# Redesigning a nanobody against a fish ubiquitin-like protein

A tryptophan stands out on this site. It sits in a short loop of asparagine, tryptophan, proline and alanine, just after a helix that ends in glutamate. Beside the loop runs a strand rich in phenylalanine and threonine, and further along lie two aspartates. A binder here meets greasy surface, exposed backbone and negative charge all at once.

The target is a ubiquitin-like protein from Clupeocephala, a large group of bony fishes. All the structures and outcomes below were computed; nothing was measured in an assay.

Target: MTSQRDLDTVNLRLILVSGKTQDFTFSPNDSATDIARHVFENWPAGWEEESVSSPSILRLIFQGRFLHGNVTLGALKLPPGRTTVMHLVARETLPEPNSHGQRNREKTTESSCCLLL

Starting nanobody: QVQLVESGGGLVQAGDSLTLSCAASGRTFSTYIMGWFRQHPGKEREFVASITATRGVPYYADSVKGRFTISRDDVKNMVYLQMNSLKPEDTAVYYCAAAHYTTRYYSASSYDYWGQGTQVTVSS

Predicted complex (target, then binder):
């Protein structure tokens, strides 16, 4: 049966655009902002080429969508005891929603597209 | 694989200062979150302080915030706990511990490697 540790623990596998991965253990109370800060503070060995200047430019993508900074892992209702995959990308600003949805998937001259790590 | 050895414990008077040291050997020390826990007589171990790996960001239990300072020296593979303004309630066995890639720095269950402990006794 699920242990108390499994209920208090969220295992994430973070994947960079480069294909590098690292597994982390979080709390259900950790927000996307908390996760970005933790990864920045504990930057994995081997990720030197992907280093960033601030945790504020790190963004999480789950199921193809950016997580808003205040979303907690507990709010996502993830299966306990299993590793969930998310992408970690570098973005100084979040893409602004616009009426031309296709622009969200192409390069632009504006900061409406994410910069992947 | 990581071995941790605490030192610097002893008997001091209330209001004194004391520095605990933890020497690490084995795997690359710089990738570990390092923590200090303490165990009062008859109680479970409780979180005291931790310091993150790459950026060296410290965290403290409320009961020690402002009095204790955790630091690390990745060249010497040492972690330190500077304890100022000691109180009798700080009397405990202090343990050094190491963990990887977790935000659960406050939970003893997140730490995979532990030292043998060093006794700190604060007399009134």
């Amino acid at each position: 049966m699920t242990s108390q540790r499994d209920l208090d623990t969220v295992n994430l596998r973070l994947i960079l655009v480069s294909g590098k991965t690292q597994d982390f253990t979080f709390s259900p109370n950790d927000s996307a902002t908390d996760i970005a800060r933790h990864v920045f503070e504990n930057w994995p060995a081997g990720w030197e080429e992907e280093s960033v200047s601030s945790p504020s430019i790190l963004r999480l993508i789950f199921q193809g969508r950016f997580l808003h900074g205040n979303v907690t892992l507990g709010a996502l209702k993830l299966p306990p005891g299993r590793t969930t995959v998310m992408h970690l990308v570098a973005r100084e600003t979040l893409p602004e929603p616009n009426s031309h949805g296709q622009r969200n998937r192409e390069k632009t001259t504006e900061s409406s597209c994410c910069l992947l790590l | 694989q990581v071995q941790l050895v605490e030192s610097g414990g002893g008997l001091v008077q209330a209001g004194d200062s004391l520095t605990l040291s933890c020497a690490a050997s084995g795997r690359t020390f710089s990738t570990y979150i390092m923590g200090w826990f303490r165990q009062h007589p008859g109680k479970e171990r409780e979180f005291v302080a931790s310091i993150t790996a790459t950026r060296g960001v410290p965290y403290y239990a409320d009961s020690v915030k402002g009095r204790f300072t955790i630091s690390r020296d990745d060249v010497k593979n040492m972690v330190y706990l500077q304890m100022n303004s000691l109180k009798p309630e700080d009397t405990a066995v202090y343990y050094c511990a190491a963990a990887h890639y977790t935000t659960r720095y406050y939970s003893a269950s997140s730490y995979d490697y532990w030292g043998q402990g060093t006794q700190v006794t604060v007399s009134s």

Residues are numbered sequentially along each chain, not by an antibody scheme. In the starting model, the nanobody's CDR2 loop lay along the target's E41, N42 and W43, while CDR3 paired with the strand around T25 and reached towards D8 and D30. Each design below changed the best one so far, called the template.

## T52S

Binder residue T52, in CDR2, packed against the target's E41 and N42. This substitution trimmed it to serine, which is smaller by one methyl group. Put simply, T52S was predicted to make this binder stick to the target about as tightly as before, so the template stayed as it was. S52 kept E41 but lost N42. The likely reason for so small an effect is that the change itself is small and keeps the hydroxyl.

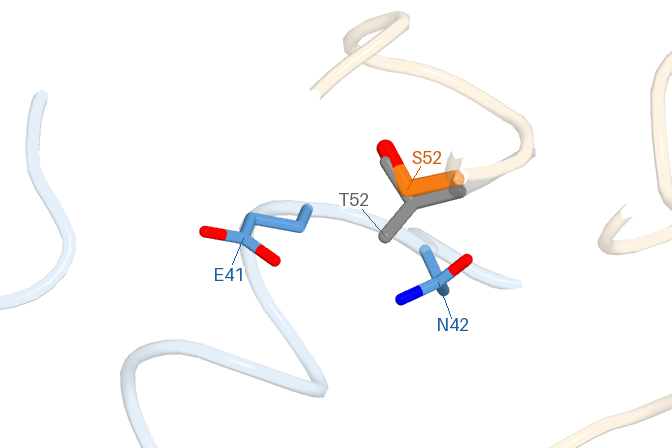
T52S in CDR2, with the old side chain in gray, the new one in orange and the target's E41 and N42 in blue. These views use one predicted model apiece and draw its polar contacts as dashes; the discussion ignores those that don't recur across predictions.

## R55L

Also in CDR2, the binder's R55 packed on F40 and E41, its side chain hydrogen-bonded to the backbone of F40, and its backbone paired with that of E41. Leucine replaced it. For R55L, the model expected binding to rise plainly, and L55 entered the template. Yet L55 kept only packing on E41, while R104 in CDR3 gained contact with T9. The contacts lost at position 55 don't explain the gain.

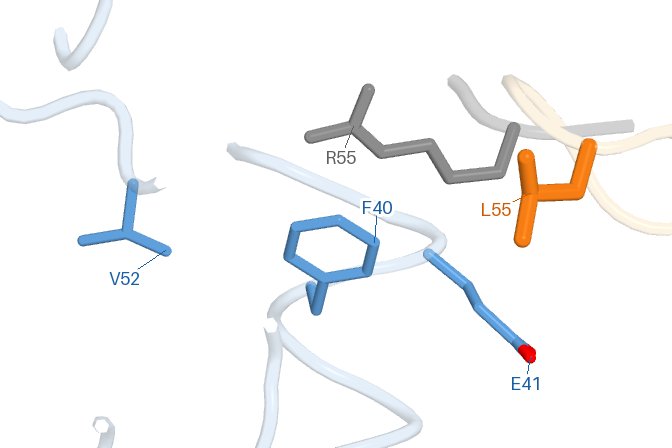
R55L in CDR2, near the target's F40, E41 and V52.

## T52S beside L55

The same serine substitution was then made in the new template, where T52 only grazed N42. Here T52S seemed to diminish predicted affinity, and by a large margin, so T52 stayed. The model no longer placed S52 reliably against the target. The contacts don't show why this small change mattered more beside L55 than beside R55.

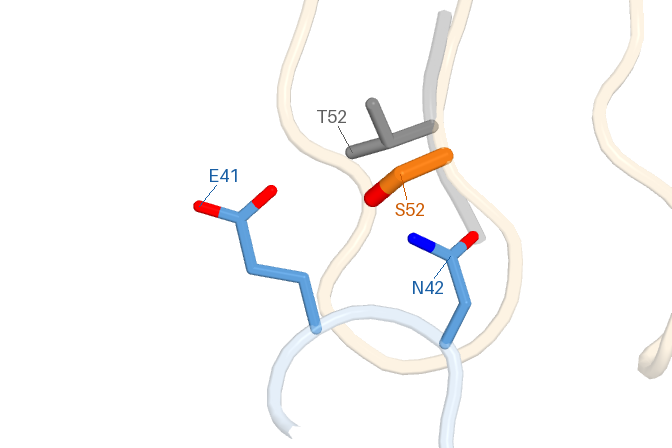
T52S in the design carrying L55, near the target's E41 and N42.

## T103I/R104G/S109G

Three CDR3 residues changed together. T103 paired with T25 through its backbone, packed on F26, D30 and H38, and hydrogen-bonded to D30. R104 hydrogen-bonded to T9 and to the backbone of D8, and packed on T9 and F26. S109 touched R5. For binding to the target, T103I/R104G/S109G was predicted to be strongly detrimental, and the template was kept. None of the three new residues had a dependable position. Isoleucine cannot hydrogen-bond to D30 through its side chain, and glycine has no side chain to replace arginine's, but the trio doesn't show which loss mattered most.

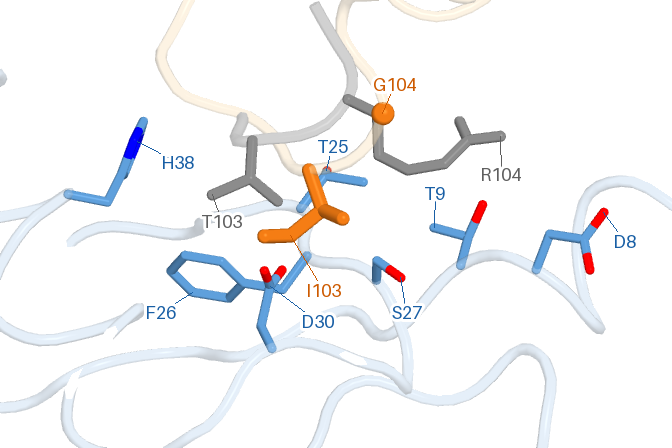
T103I and R104G laid onto the earlier design's pose, near the target's D8, T9, T25, F26, S27, D30 and H38.

## R104L

This design changed R104 alone, swapping its long, charged side chain for leucine. Carrying R104L, the modelled complex with the target appeared far less stable than the template, which was carried on unchanged. L104 had no well-defined place at the interface. A probable cause is that leucine can't replace arginine's hydrogen bonds near D8 and T9, or its positive charge.

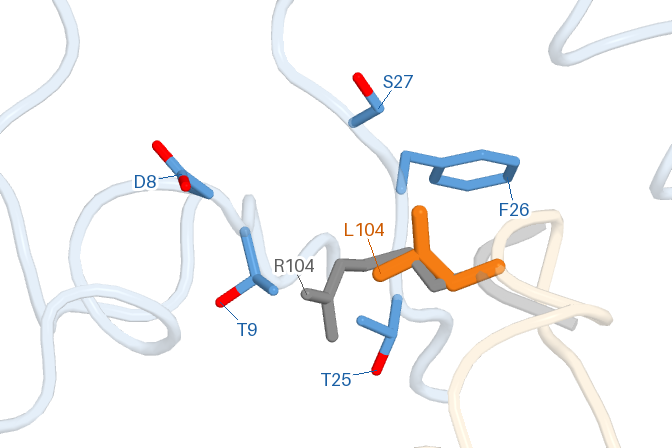
R104L in CDR3, near the target's D8, T9, T25, F26 and S27.

## L55R/R104L/S107R

Here leucine at 104 came with two arginines. L55, which packed on E41, returned to the original arginine, and S107 in CDR3, which had no lasting contact with the target, became arginine too. Put simply, L55R/R104L/S107R was predicted to make this binder stick to the target more tightly, a plain gain, and all three entered the template. R55 recovered its contacts with F40 and E41, L104 packed on T9, F26 and S27, and R107 formed a salt bridge with D8. One plausible reading is that R107 supplied the positive charge near D8 that leucine alone had removed, though the three effects can't be separated here.

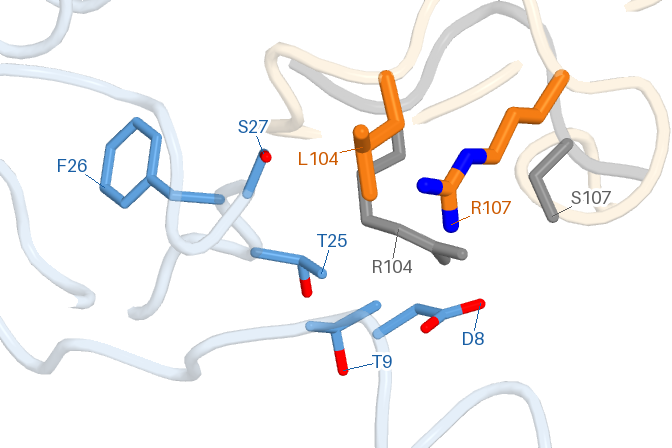
R104L and S107R in CDR3, near the target's D8, T9, T25, F26 and S27.

## I33T

I33, in CDR1, packed on the target's N42. Threonine is smaller and more polar. For I33T, the model expected binding to fall sharply, so I33 stayed. T33 did hydrogen-bond to N42, but nearby CDR2 contacts disappeared: the backbone hydrogen bond from A53 to N42, and the backbone pairing of T54 and R55 with E41. The new bond seems not to have made up for a less greasy side chain.

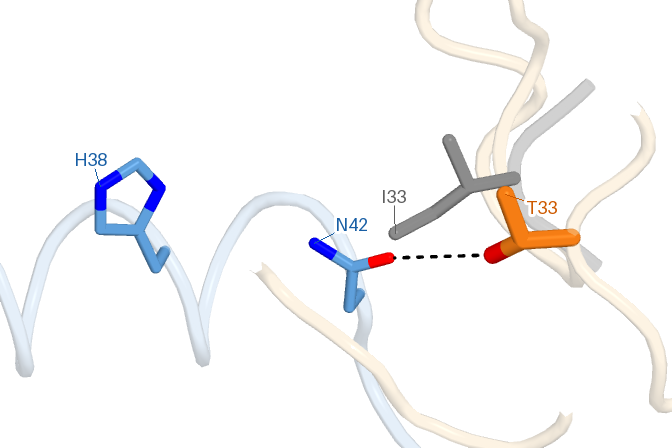
I33T in CDR1, near the target's H38 and N42.

## T103D/S109D

Both residues became aspartate. T103 still had its backbone pairing with T25 and its contacts with F26, D30 and H38, while S109 now had no stable contact with the target. T103D/S109D seemed to diminish predicted affinity by a large margin, and the template held. Neither aspartate settled into a trustworthy position. At 103, a negative side chain would probably be repelled by the target's D30, although the pair was not tested apart.

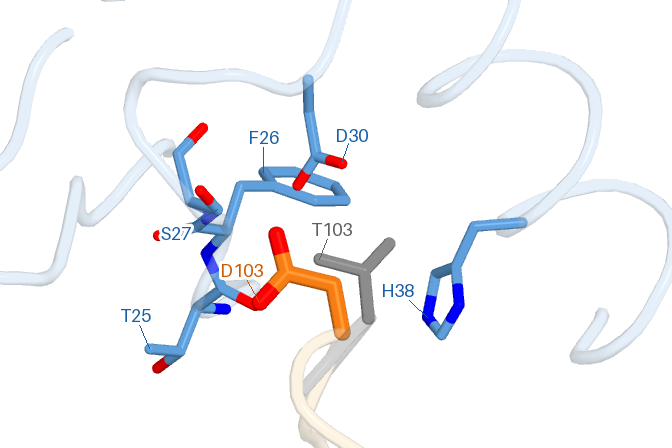
T103D laid onto the earlier design's pose, near the target's T25, F26, S27, D30 and H38.

## R107S

This substitution took R107, with its salt bridge to D8, back to serine. For binding to the target, R107S was predicted to be detrimental, plainly though not drastically, and R107 was retained. S107 made no steady contact with the target. Losing the attraction between opposite charges is the simplest explanation.

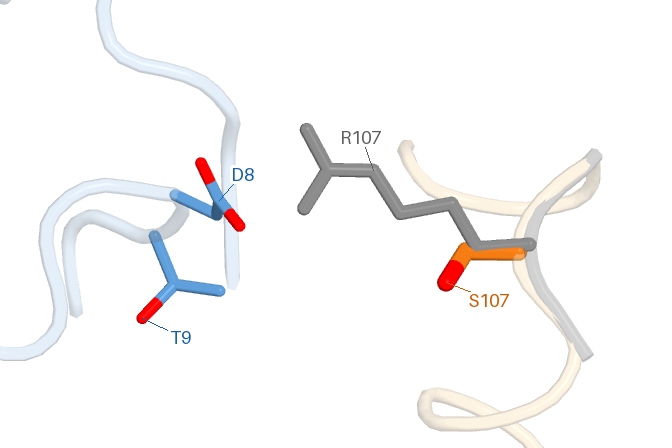
R107S in CDR3, near the target's D8 and T9.

## T103M

T103 changed alone this time, to methionine, which is longer and greasier. Carrying T103M, the modelled complex appeared far less stable than the template, so T103 remained. M103 kept the backbone pairing with T25 and the packing on F26 and H38, and added N42. It lost D30, and the CDR2 backbone bonds to E41 and N42 vanished as well. Methionine's side chain probably suits this spot poorly because it is bulkier and has no hydroxyl to offer D30.

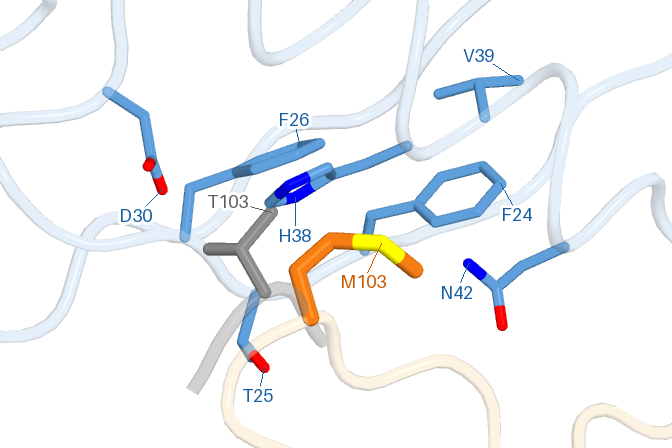
T103M in CDR3, near the target's F24, T25, F26, D30, H38, V39 and N42.

## T52S beside R55, L104 and R107

T52 was again packing on E41 and N42 when serine was introduced a third time. Put simply, T52S was now predicted to make this binder stick to the target more tightly, a plain gain, and S52 joined the template. S52 touched only E41, while its neighbour T54 gained packing on N42. That shift may have helped, but the contacts don't fully explain why the same edit fared differently in each background.

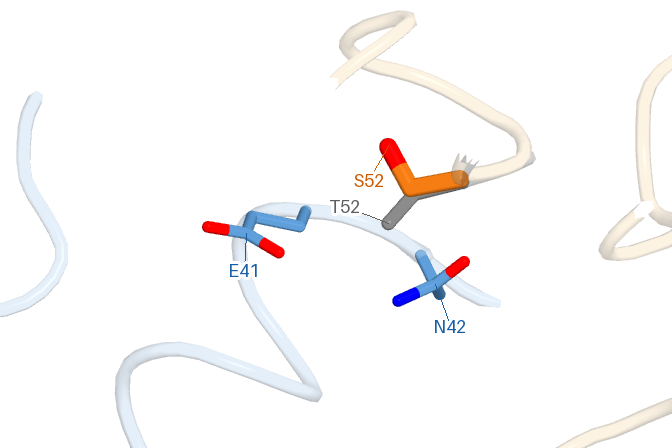
T52S in the design carrying R55, L104 and R107, near the target's E41 and N42.

## I33D/Y59T

I33 packed on N42, and Y59 in CDR2 hydrogen-bonded to E41. They became aspartate and threonine. For I33D/Y59T, the model expected binding to fall steeply, and the template was left alone. Neither new residue was placed with confidence. A charged side chain at 33 is an even sharper break from isoleucine than threonine was, but the share due to Y59T is unknown.

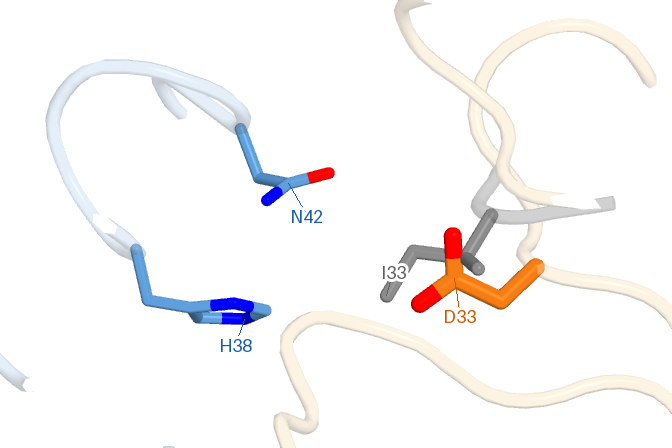
I33D in CDR1, near the target's H38 and N42.

## Y101P

Y101, in CDR3, laid its ring against Q22, F24 and P44, and its backbone paired with that of T25. Proline is smaller and not aromatic. Y101P seemed to diminish predicted affinity greatly, so Y101 was kept. P101 moved to N42 and made a backbone hydrogen bond to H38 instead, while neighbouring T102 gave up T25 for Q22 and F24. The loss of the broad aromatic ring probably weakened this part of the interface.

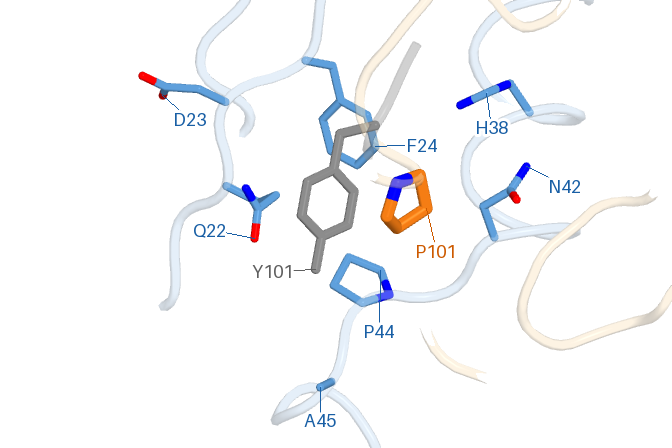
Y101P in CDR3, near the target's Q22, D23, F24, H38, N42, P44 and A45.

## F29I/H100Q

Neither F29, in CDR1, nor H100, in CDR3, had a lasting contact with the target. They became isoleucine and glutamine. For binding to the target, F29I/H100Q was predicted to be beneficial, a plain gain, and both entered the template. The new residues made no stable contact either, though T31 in CDR1 now packed on A45. The contacts don't account for the gain or show which substitution produced it.

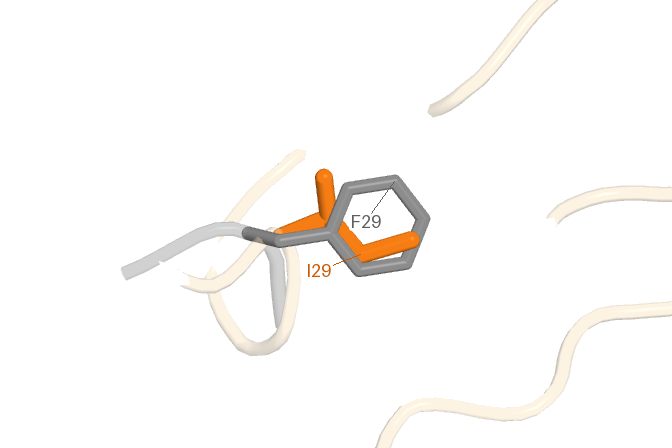
F29I in CDR1, with no target residue close enough to be drawn.

## S52R

S52, packing on E41, became arginine. Carrying S52R, the modelled complex with the target appeared far less stable than the template, which went forward unchanged. R52 found no settled position, even though its charge is opposite to E41's. Size is the likelier problem, since both threonine and serine had been accommodated here.

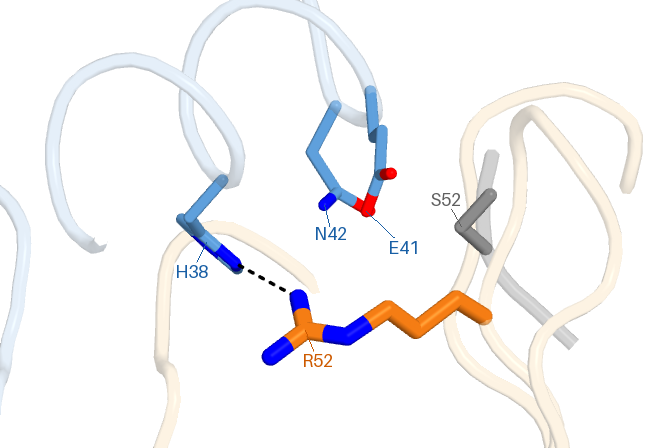
S52R in CDR2, near the target's H38, E41 and N42.

## V57N/T102H

V57, in CDR2, packed on E41. T102, in CDR3, packed on T25 and hydrogen-bonded to its backbone. They became asparagine and histidine. Put simply, V57N/T102H was predicted to make this binder stick to the target much less tightly, and it was not carried forward. Neither new residue was modelled dependably. Histidine is bulkier than threonine and asparagine more polar than valine, but the pair can't show which change did the harm.

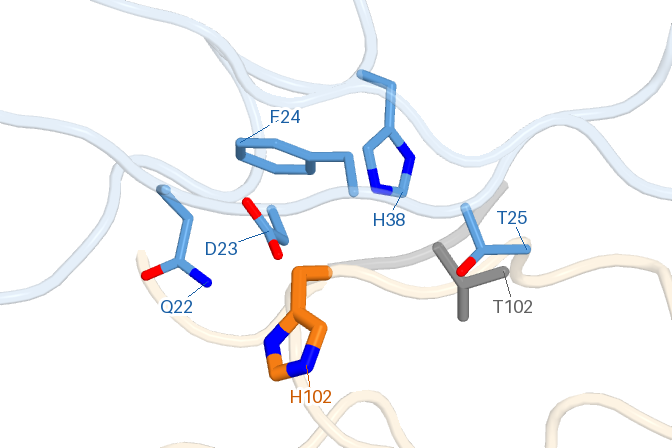
T102H in CDR3, near the target's Q22, D23, F24, T25 and H38.

## The best design

The overall best was the template carrying F29I, T52S, H100Q, R104L and S107R relative to the start. Its predicted binding was far better than the starting nanobody's, and its interface was modelled with confidence.

Final nanobody: QVQLVESGGGLVQAGDSLTLSCAASGRTISTYIMGWFRQHPGKEREFVASISATRGVPYYADSVKGRFTISRDDVKNMVYLQMNSLKPEDTAVYYCAAAQYTTLYYRASSYDYWGQGTQVTVSS

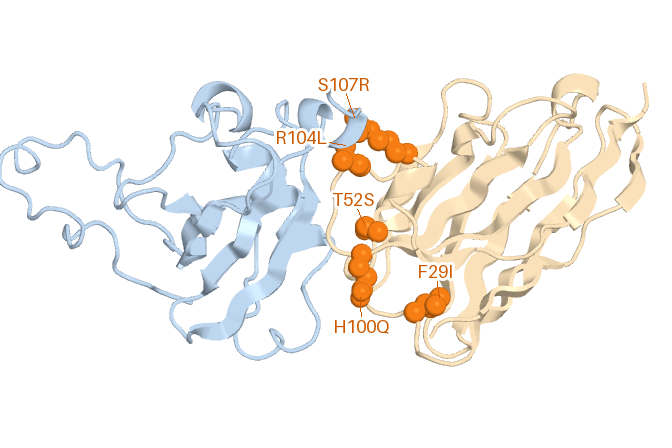
The whole final complex, with the target in pale blue, the binder in pale orange and the side chains that differ from the start as orange spheres.

## What this target wants from a binder

The predictions favor a CDR3 that pairs with the strand around T25. Position 101 wants a broad aromatic side chain against Q22, F24 and P44. Position 103 wants threonine, small and able to hydrogen-bond to D30; methionine failed there alone, and isoleucine and aspartate failed in combinations. Near D8, a positive charge pays: arginine at 107 earned its place when removed alone. Leucine at 104 was accepted alongside that arginine but not in the earlier design without it.

Around E41 and N42, the predictions favor a greasy isoleucine at 33 and a small residue at 52, where serine's value depended on its surroundings and arginine failed. Position 55 is less settled, since both arginine and leucine appeared in improved designs. Keeping Y59, V57 and T102 looks prudent, though each was changed only alongside another residue. Above all, avoid bulk at 52, polar replacements at 33 and the loss of the ring at 101.